Target sequence, a bacterial Pleckstrin homology domain-containing protein: MTELSPLQWTFISECQIPDDVRDILVSGEEPIAAYKTIRDTAIFTSKRLIVKDAQGLTGKKVETYSLPYKSINMWSTENAGTFDFNSEVELWTRAGHIKIQLKRGIDIRRFDRVIASVLL

Starting binder sequence, a 69-residue minibinder with three helices: SLEFYQRSADFFAQLLRELRSKGKLKFERRARKIYEQFVKDVREGKMNGERLLKEFREFKKIVRKGLAQ

The predicted pose of the binder on its target:
Amino acid sequence: MTELSPLQWTFISECQIPDDVRDILVSGEEPIAAYKTIRDTAIFTSKRLIVKDAQGLTGKKVETYSLPYKSINMWSTENAGTFDFNSEVELWTRAGHIKIQLKRGIDIRRFDRVIASVLL
Amino acid sequence: SLEFYQRSADFFAQLLRELRSKGKLKFERRARKIYEQFVKDVREGKMNGERLLKEFREFKKIVRKGLAQ
Repeated sequence: MTELSPLQWTFISECQIPDDVRDILVSGEEPIAAYKTIRDTAIFTSKRLIVKDAQGLTGKKVETYSLPYKSINMWSTENAGTFDFNSEVELWTRAGHIKIQLKRGIDIRRFDRVIASVLL
Repeated sequence: SLEFYQRSADFFAQLLRELRSKGKLKFERRARKIYEQFVKDVREGKMNGERLLKEFREFKKIVRKGLAQ
């Protein structure tokens, strides 16, 4: 059993899929949806969630994470009530839990349907 | 996809075994009811997005409480 510190990502808003996304995709992989992160972009594809976001102390390093959908066993949405402006989605994966903070610019129902469309 | 539902069911079963092995029998029994409903909904073709998320949330809530204690 592997224990890892939880990864936490912040998605600010849905955005247009970057024109150059195909430079990093494999044959037969299609982009589906994109979200702005703090310093870059997260992209749902037909095979995985690709997240580029700031890591490290100064925020100068951008790390790219590739999460295959087959590693996801379950997900849940936490509605933090009307007082809390952020929704939270938790992915329970083979390697551990990942928390995604969704800023107010993201429709949580649409986000859930995007996840469902790629997992189901 | 059937593959995802099967993976989720296997994951639920693994967590039920963990609750039982730690002596959390009350939590295990509660979570097992959700597991059984999940399997039934999949087999009967009744699973949809709202039902899925509801069952995931309830299962997560019980398991997290049981394993935290």

The site on the target includes strand residues N73, M74, W75, S76, T77, E90 and W92, helix residues Y69, K70, D112, R113, A116 and L119, and loop residues I72 and L120. All structures and binding outcomes described here are computed predictions, not measurements.

Each variant is made from the baseline, the best design so far, and compared with it. Residues belong to the binder unless identified as the target's. The first baseline is the starting design, which has no reliable placement on the target.

What happens with L52->G and K60->N, both in helix 3?

Result: Predicted affinity falls, and the baseline stays. Neither design docks convincingly, so contacts cannot explain the drop. Glycine removes a hydrophobic side chain and tends to destabilize helices, which may contribute.

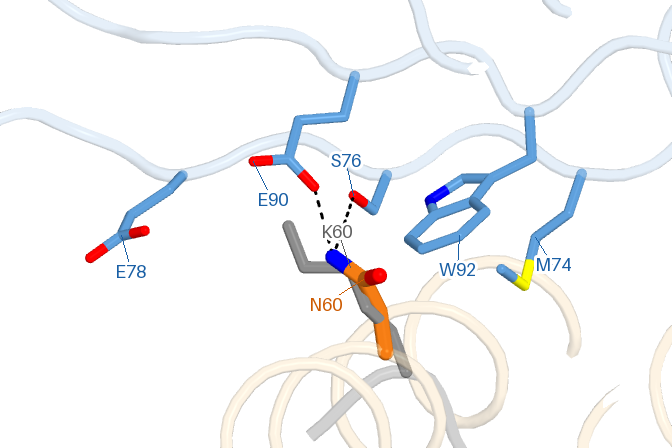
K60->N is shown near target E90 and W92, with the old side chain gray, the new one orange and target residues blue. Only one of the repeated predictions is pictured each time, with dashes for its possible hydrogen bonds; only those that persist from model to model count as bonds in the text.

How does the binder respond to S1->M at its N-terminus and E50->K in helix 3?

Result: Predicted binding is about the same, and neither mutation is kept. Despite a more hydrophobic terminus and a reversed charge, the binder's placement remains uncertain.

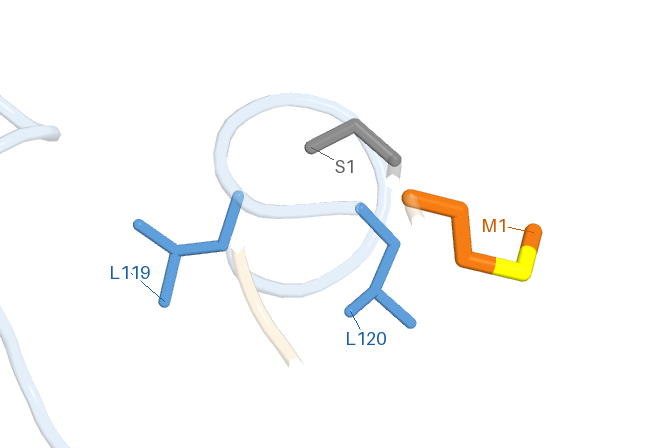
S1->M is shown with target L119 and L120.

What about Y5->V in helix 1 with E50->D in helix 3?

Result: The variant is roughly level by the score, so the baseline stands. Removing an aromatic ring and shortening an acidic side chain yields no dependable interface to interpret.

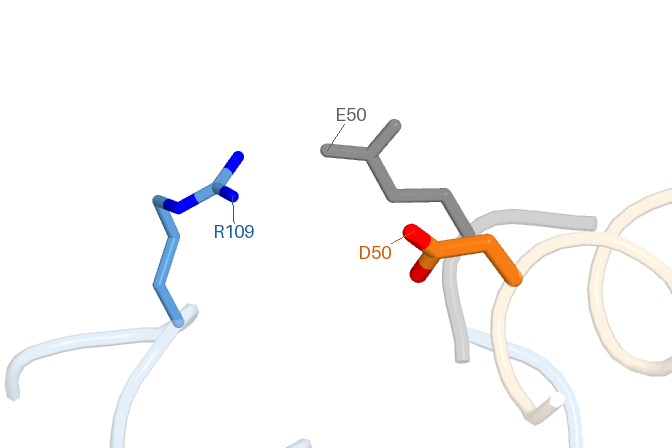
E50->D is shown with target R109.

What do L52->M and K60->Q do in helix 3?

Result: They are predicted to weaken binding and are dropped. There are still no trustworthy contacts. Methionine and glutamine both suit helices, so helix destabilization alone is unlikely to explain both losses at this pair of positions.

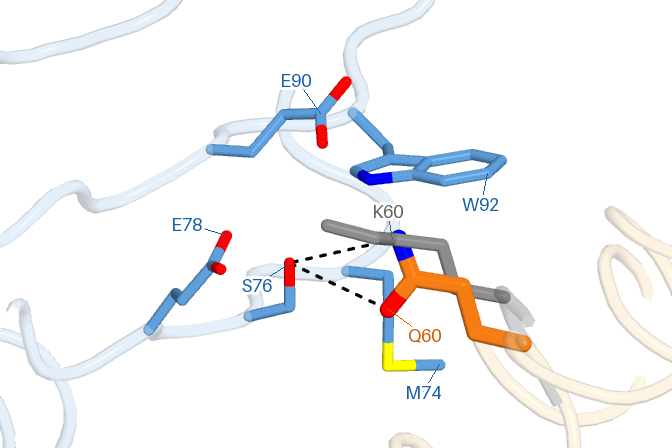
K60->Q is shown with target S76, E90 and W92.

How does R7->A in helix 1 fare alongside L52->Y and F56->Y in helix 3?

Result: This variant is inferior by the score and is set aside. It removes a positive charge and puts hydroxyl-bearing rings at two hydrophobic positions. Without a settled binding mode, the cause is unclear.

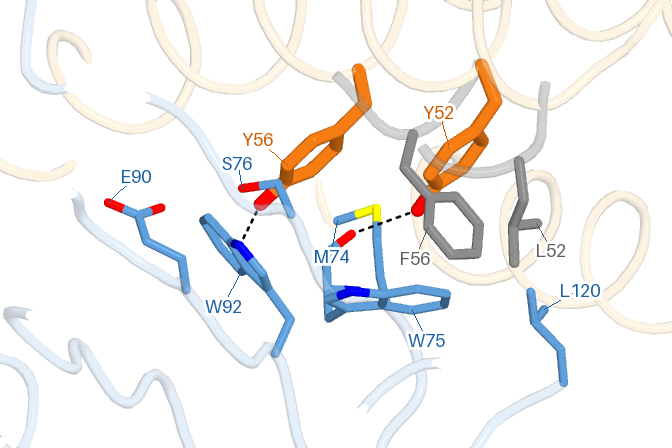
F56->Y and L52->Y are shown with target M74, W75, S76 and W92.

What follows from F4->V in helix 1 and F56->W in helix 3?

Result: The pair is predicted to impair binding, leaving the starting design as the baseline. One phenylalanine gives way to a small branched side chain and the other to a larger ring system. Docking remains too uncertain to show which matters.

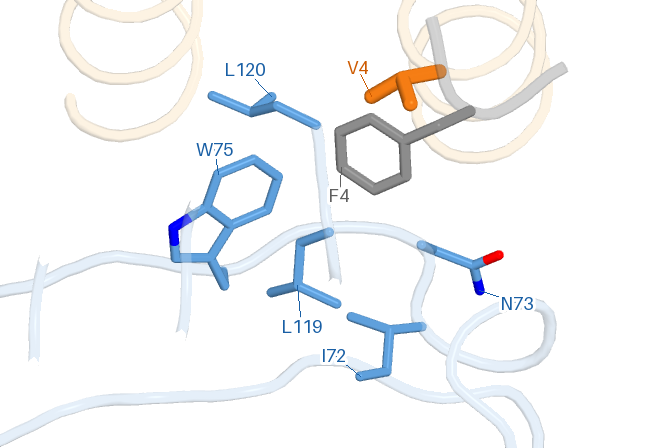
F4->V is shown with target N73, W75, L119 and L120.

What is the effect of F11->W in helix 1 with G49->A in helix 3?

Result: Predicted affinity rises, and this variant becomes the baseline. The binder now takes a defined position, with W11 lying against target N73, M74 and W92, and A49 just grazing target L120. The larger ring may bury more surface, and alanine may steady helix 3 better than glycine, but their contributions cannot be separated.

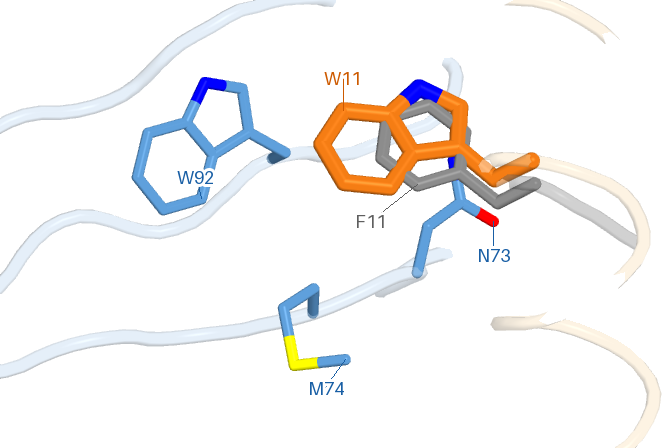
F11->W is shown with target N73, M74 and W92.

What comes of F4->E in helix 1 and L53->M in helix 3?

Result: Predicted affinity falls sharply, and both are discarded. In the baseline, F4 nestles among target N73, W75, L119 and L120, while L53 rests on target W75. The variant loses its defined placement. A carboxylate in the largely hydrophobic patch around F4 is a plausible cause, though L53->M may share the blame.

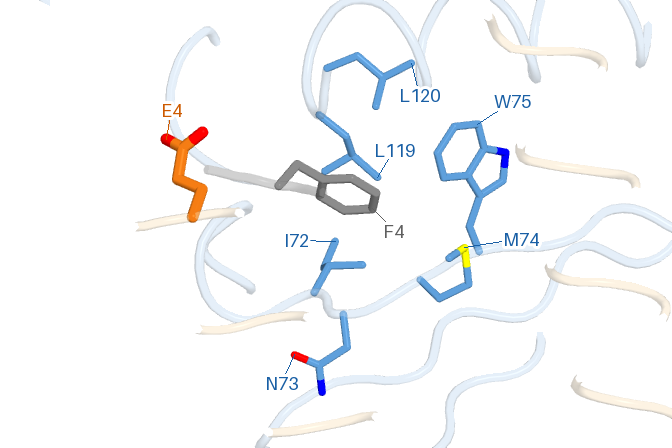
F4->E is overlaid on the earlier design's pose, with target N73, W75, L119 and L120.

How do W11->F in helix 1 and L53->Q and K60->M in helix 3 work together?

Result: They are predicted to strengthen binding, and all three enter the baseline. F11 meets target N73, M74 and W92 just as tryptophan does, so the larger ring is not required here. Q53 retains leucine's contact with target W75 and adds a hydrogen bond to its backbone. M60 has no lasting partner, giving up the lysine's salt bridge to target E90 and its contact with target W92. The new hydrogen bond may help outweigh that loss, since exposed strand backbone suits an amide side chain.

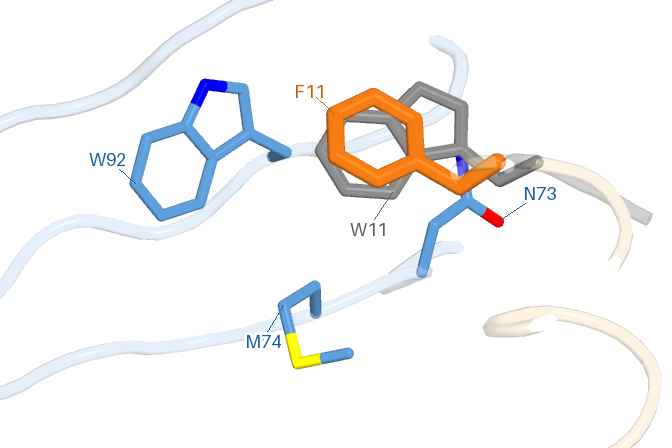
W11->F is shown with target N73, M74 and W92.

What changes with F12->M in helix 1 and L67->E in helix 3?

Result: The variant is superior by the score and is carried forward. M12 only brushes target M74, where F12 makes fuller contact, but S8 and F38 now also lie against that residue. Position 67 has no persistent target contact before or after. The binder may settle better around target M74, or glutamate may better suit an exposed position.

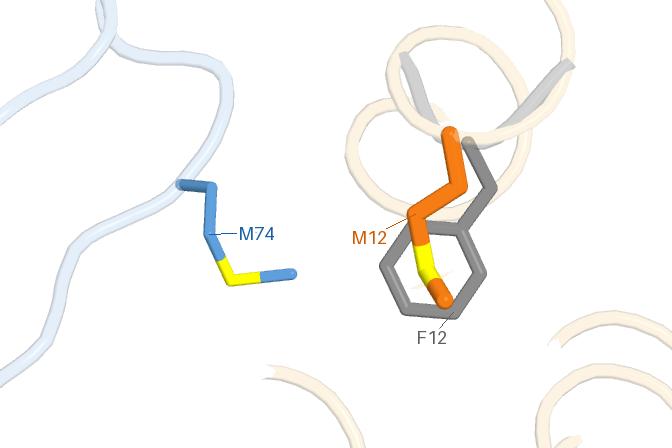
F12->M is shown with target M74.

What if F11->V in helix 1 is paired with A49->I in helix 3?

Result: The pair is predicted to diminish binding greatly, so the baseline holds. There, F11 contacts target M1, N73, M74 and W92, and A49 sits against target W75. The variant no longer docks reliably. Valine probably cannot span the surface that the ring covers, and both new side chains are beta-branched, which helices tend to disfavor.

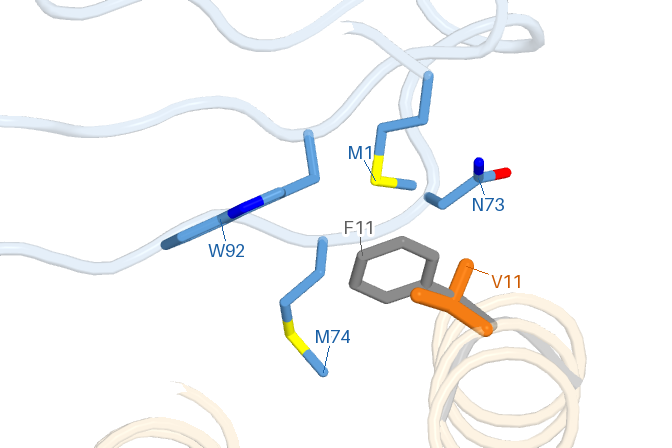
F11->V is shown with target M1, N73, M74 and W92.

Where do S8->P in helix 1 and R30->K in helix 2 lead?

Result: The variant is far inferior by the score and is not kept. In the baseline, S8 lies against target M74, while R30 has no stable partner on the target. With the mutations, the whole placement becomes uncertain. Proline is the likelier cause, because it breaks helical hydrogen bonding at the interface, whereas lysine preserves arginine's charge.

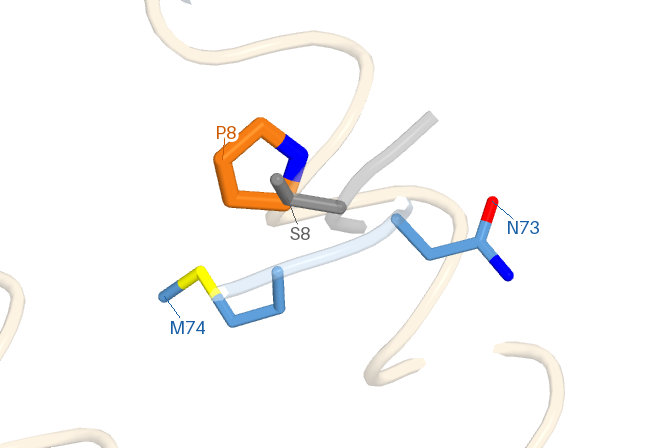
S8->P is shown with target N73 and M74.

What do A49->R and Q53->H do in helix 3?

Result: They are predicted to boost binding, and both join the baseline. Position 49 trades its contact with target W75 for a salt bridge to target D112 and packing against target A116, although it comes near the like charge of target R113. H53 gives up glutamine's hydrogen bonds to the backbone of target W75 and T77, but stays against W75 while touching and hydrogen bonding to target D112. Engaging this acidic residue from two positions plausibly repays those costs.

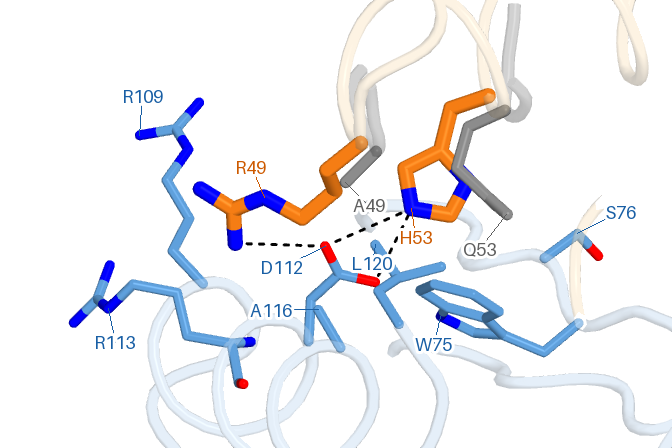
Q53->H and A49->R are shown with target W75, D112, R113 and A116.

How does the design fare with R49->L and L52->Y in helix 3?

Result: Predicted affinity falls steeply, and the baseline is unchanged. L49 touches target W75 and A116 but cannot form the salt bridge to target D112. Y52 keeps leucine's contacts with target M74 and W75 and adds a hydrogen bond to the latter's backbone. Elsewhere, M12 gains packing with target M74, F56 with target W75, and R57 bonds to the backbone of target T77. These additions do not compensate, perhaps because the charge pair matters more or tyrosine fits poorly.

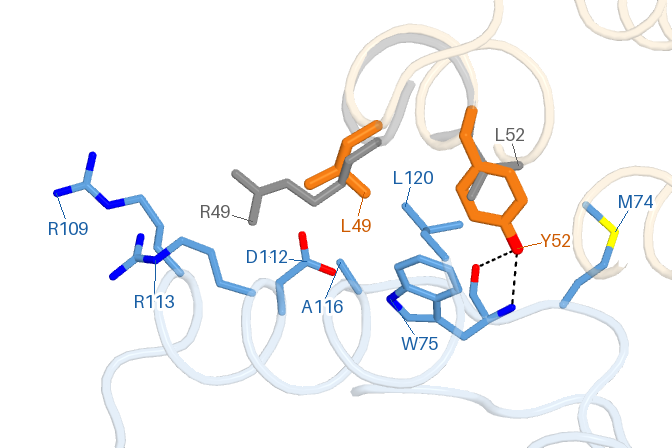
R49->L and L52->Y are shown with target M74, W75, D112 and A116.

What about S8->A in helix 1, N48->D in a loop and H53->Q in helix 3?

Result: Together they are predicted to weaken binding severely, and none is retained. A8 loses serine's hydrogen bond to the backbone of target N73 and only skims target N73 and M74. Q53 bonds to the backbone of target W75 and touches target W75 and S76, but loses histidine's link to target D112. Position 48 makes no lasting contact in either form. R7 also loses its hold on target Y69 and K70, while Y5, R49 and M60 gain packing. The missing hydrogen bonds probably outweigh the added contact.

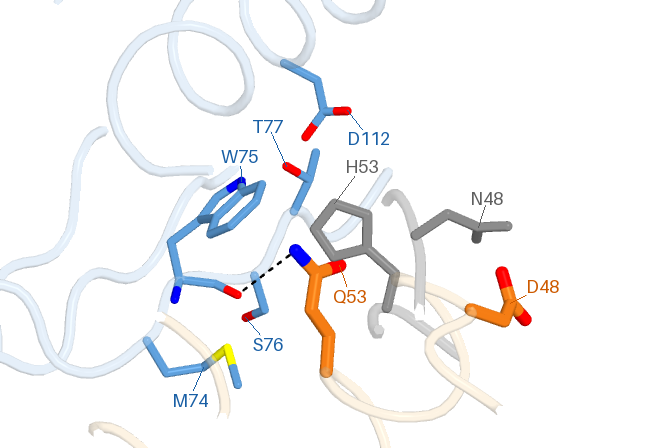
H53->Q and N48->D are shown with target W75, S76 and D112.

What happens with F4->S in helix 1 and R64->V in helix 3?

Result: These mutations are predicted to impair binding heavily and are rejected. They remove the ring that lies against target N73, M74, W75, L119 and L120, and the charge that pairs with target E90. No dependable placement survives. Either loss could contribute, although every variant that replaces F4 fares worse.

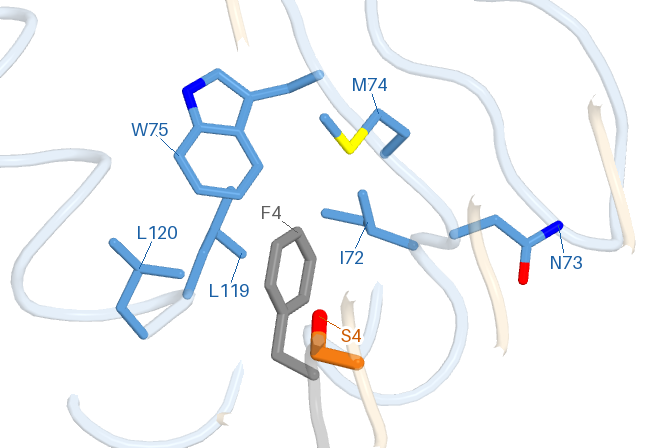
F4->S is shown with target N73, M74, W75, L119 and L120.

Which design is best overall?

It is the baseline established by A49->R and Q53->H, which is far superior to the start by the score and has a confidently modelled interface. Its net mutations are F12->M, G49->R, L53->H, K60->M and L67->E.

Its sequence is: SLEFYQRSADFMAQLLRELRSKGKLKFERRARKIYEQFVKDVREGKMNRERLHKEFREFMKIVRKGEAQ

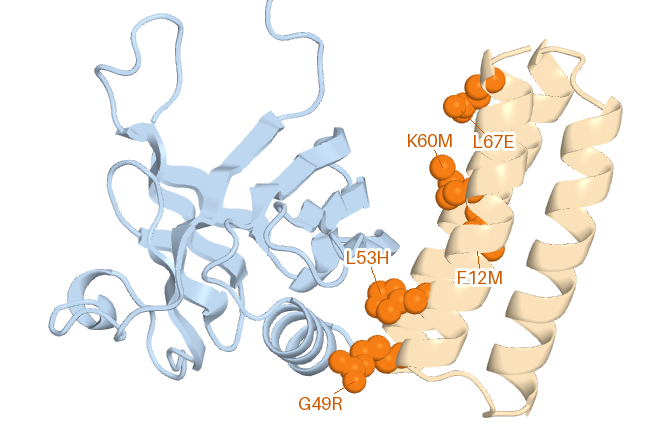
The whole final complex shows the target in pale blue and the binder in pale orange, with side chains that differ from the start as orange spheres.

What does this target want from a binder?

The predictions favor hydrophobic cover over target M74, W75 and W92. Helix 1 supplies phenylalanine at position 4, which also reaches target L119 and L120, and an aromatic ring at 11. Helix 3 supplies L52 against target M74 and W75, and F56 against target M74, S76 and W92. Y5 on target L120 and F38 on target M74 complete the patch.

Around it, the predictions favor specific polar partners. R7 hydrogen bonds to the backbone of target Y69, K70 and I72, and S8 to that of target N73. Arginine at 49 and histidine at 53 engage target D112, while R64 pairs with target E90.

The predictions disfavor variants with small or charged residues at 4, valine at 11, proline or alanine at 8, leucine or isoleucine at 49, valine at 64, larger rings at 56, or any tested replacement of L52. Because mutations always come in groups, these preferences are inferences, and extra contacts alone do not guarantee higher predicted affinity.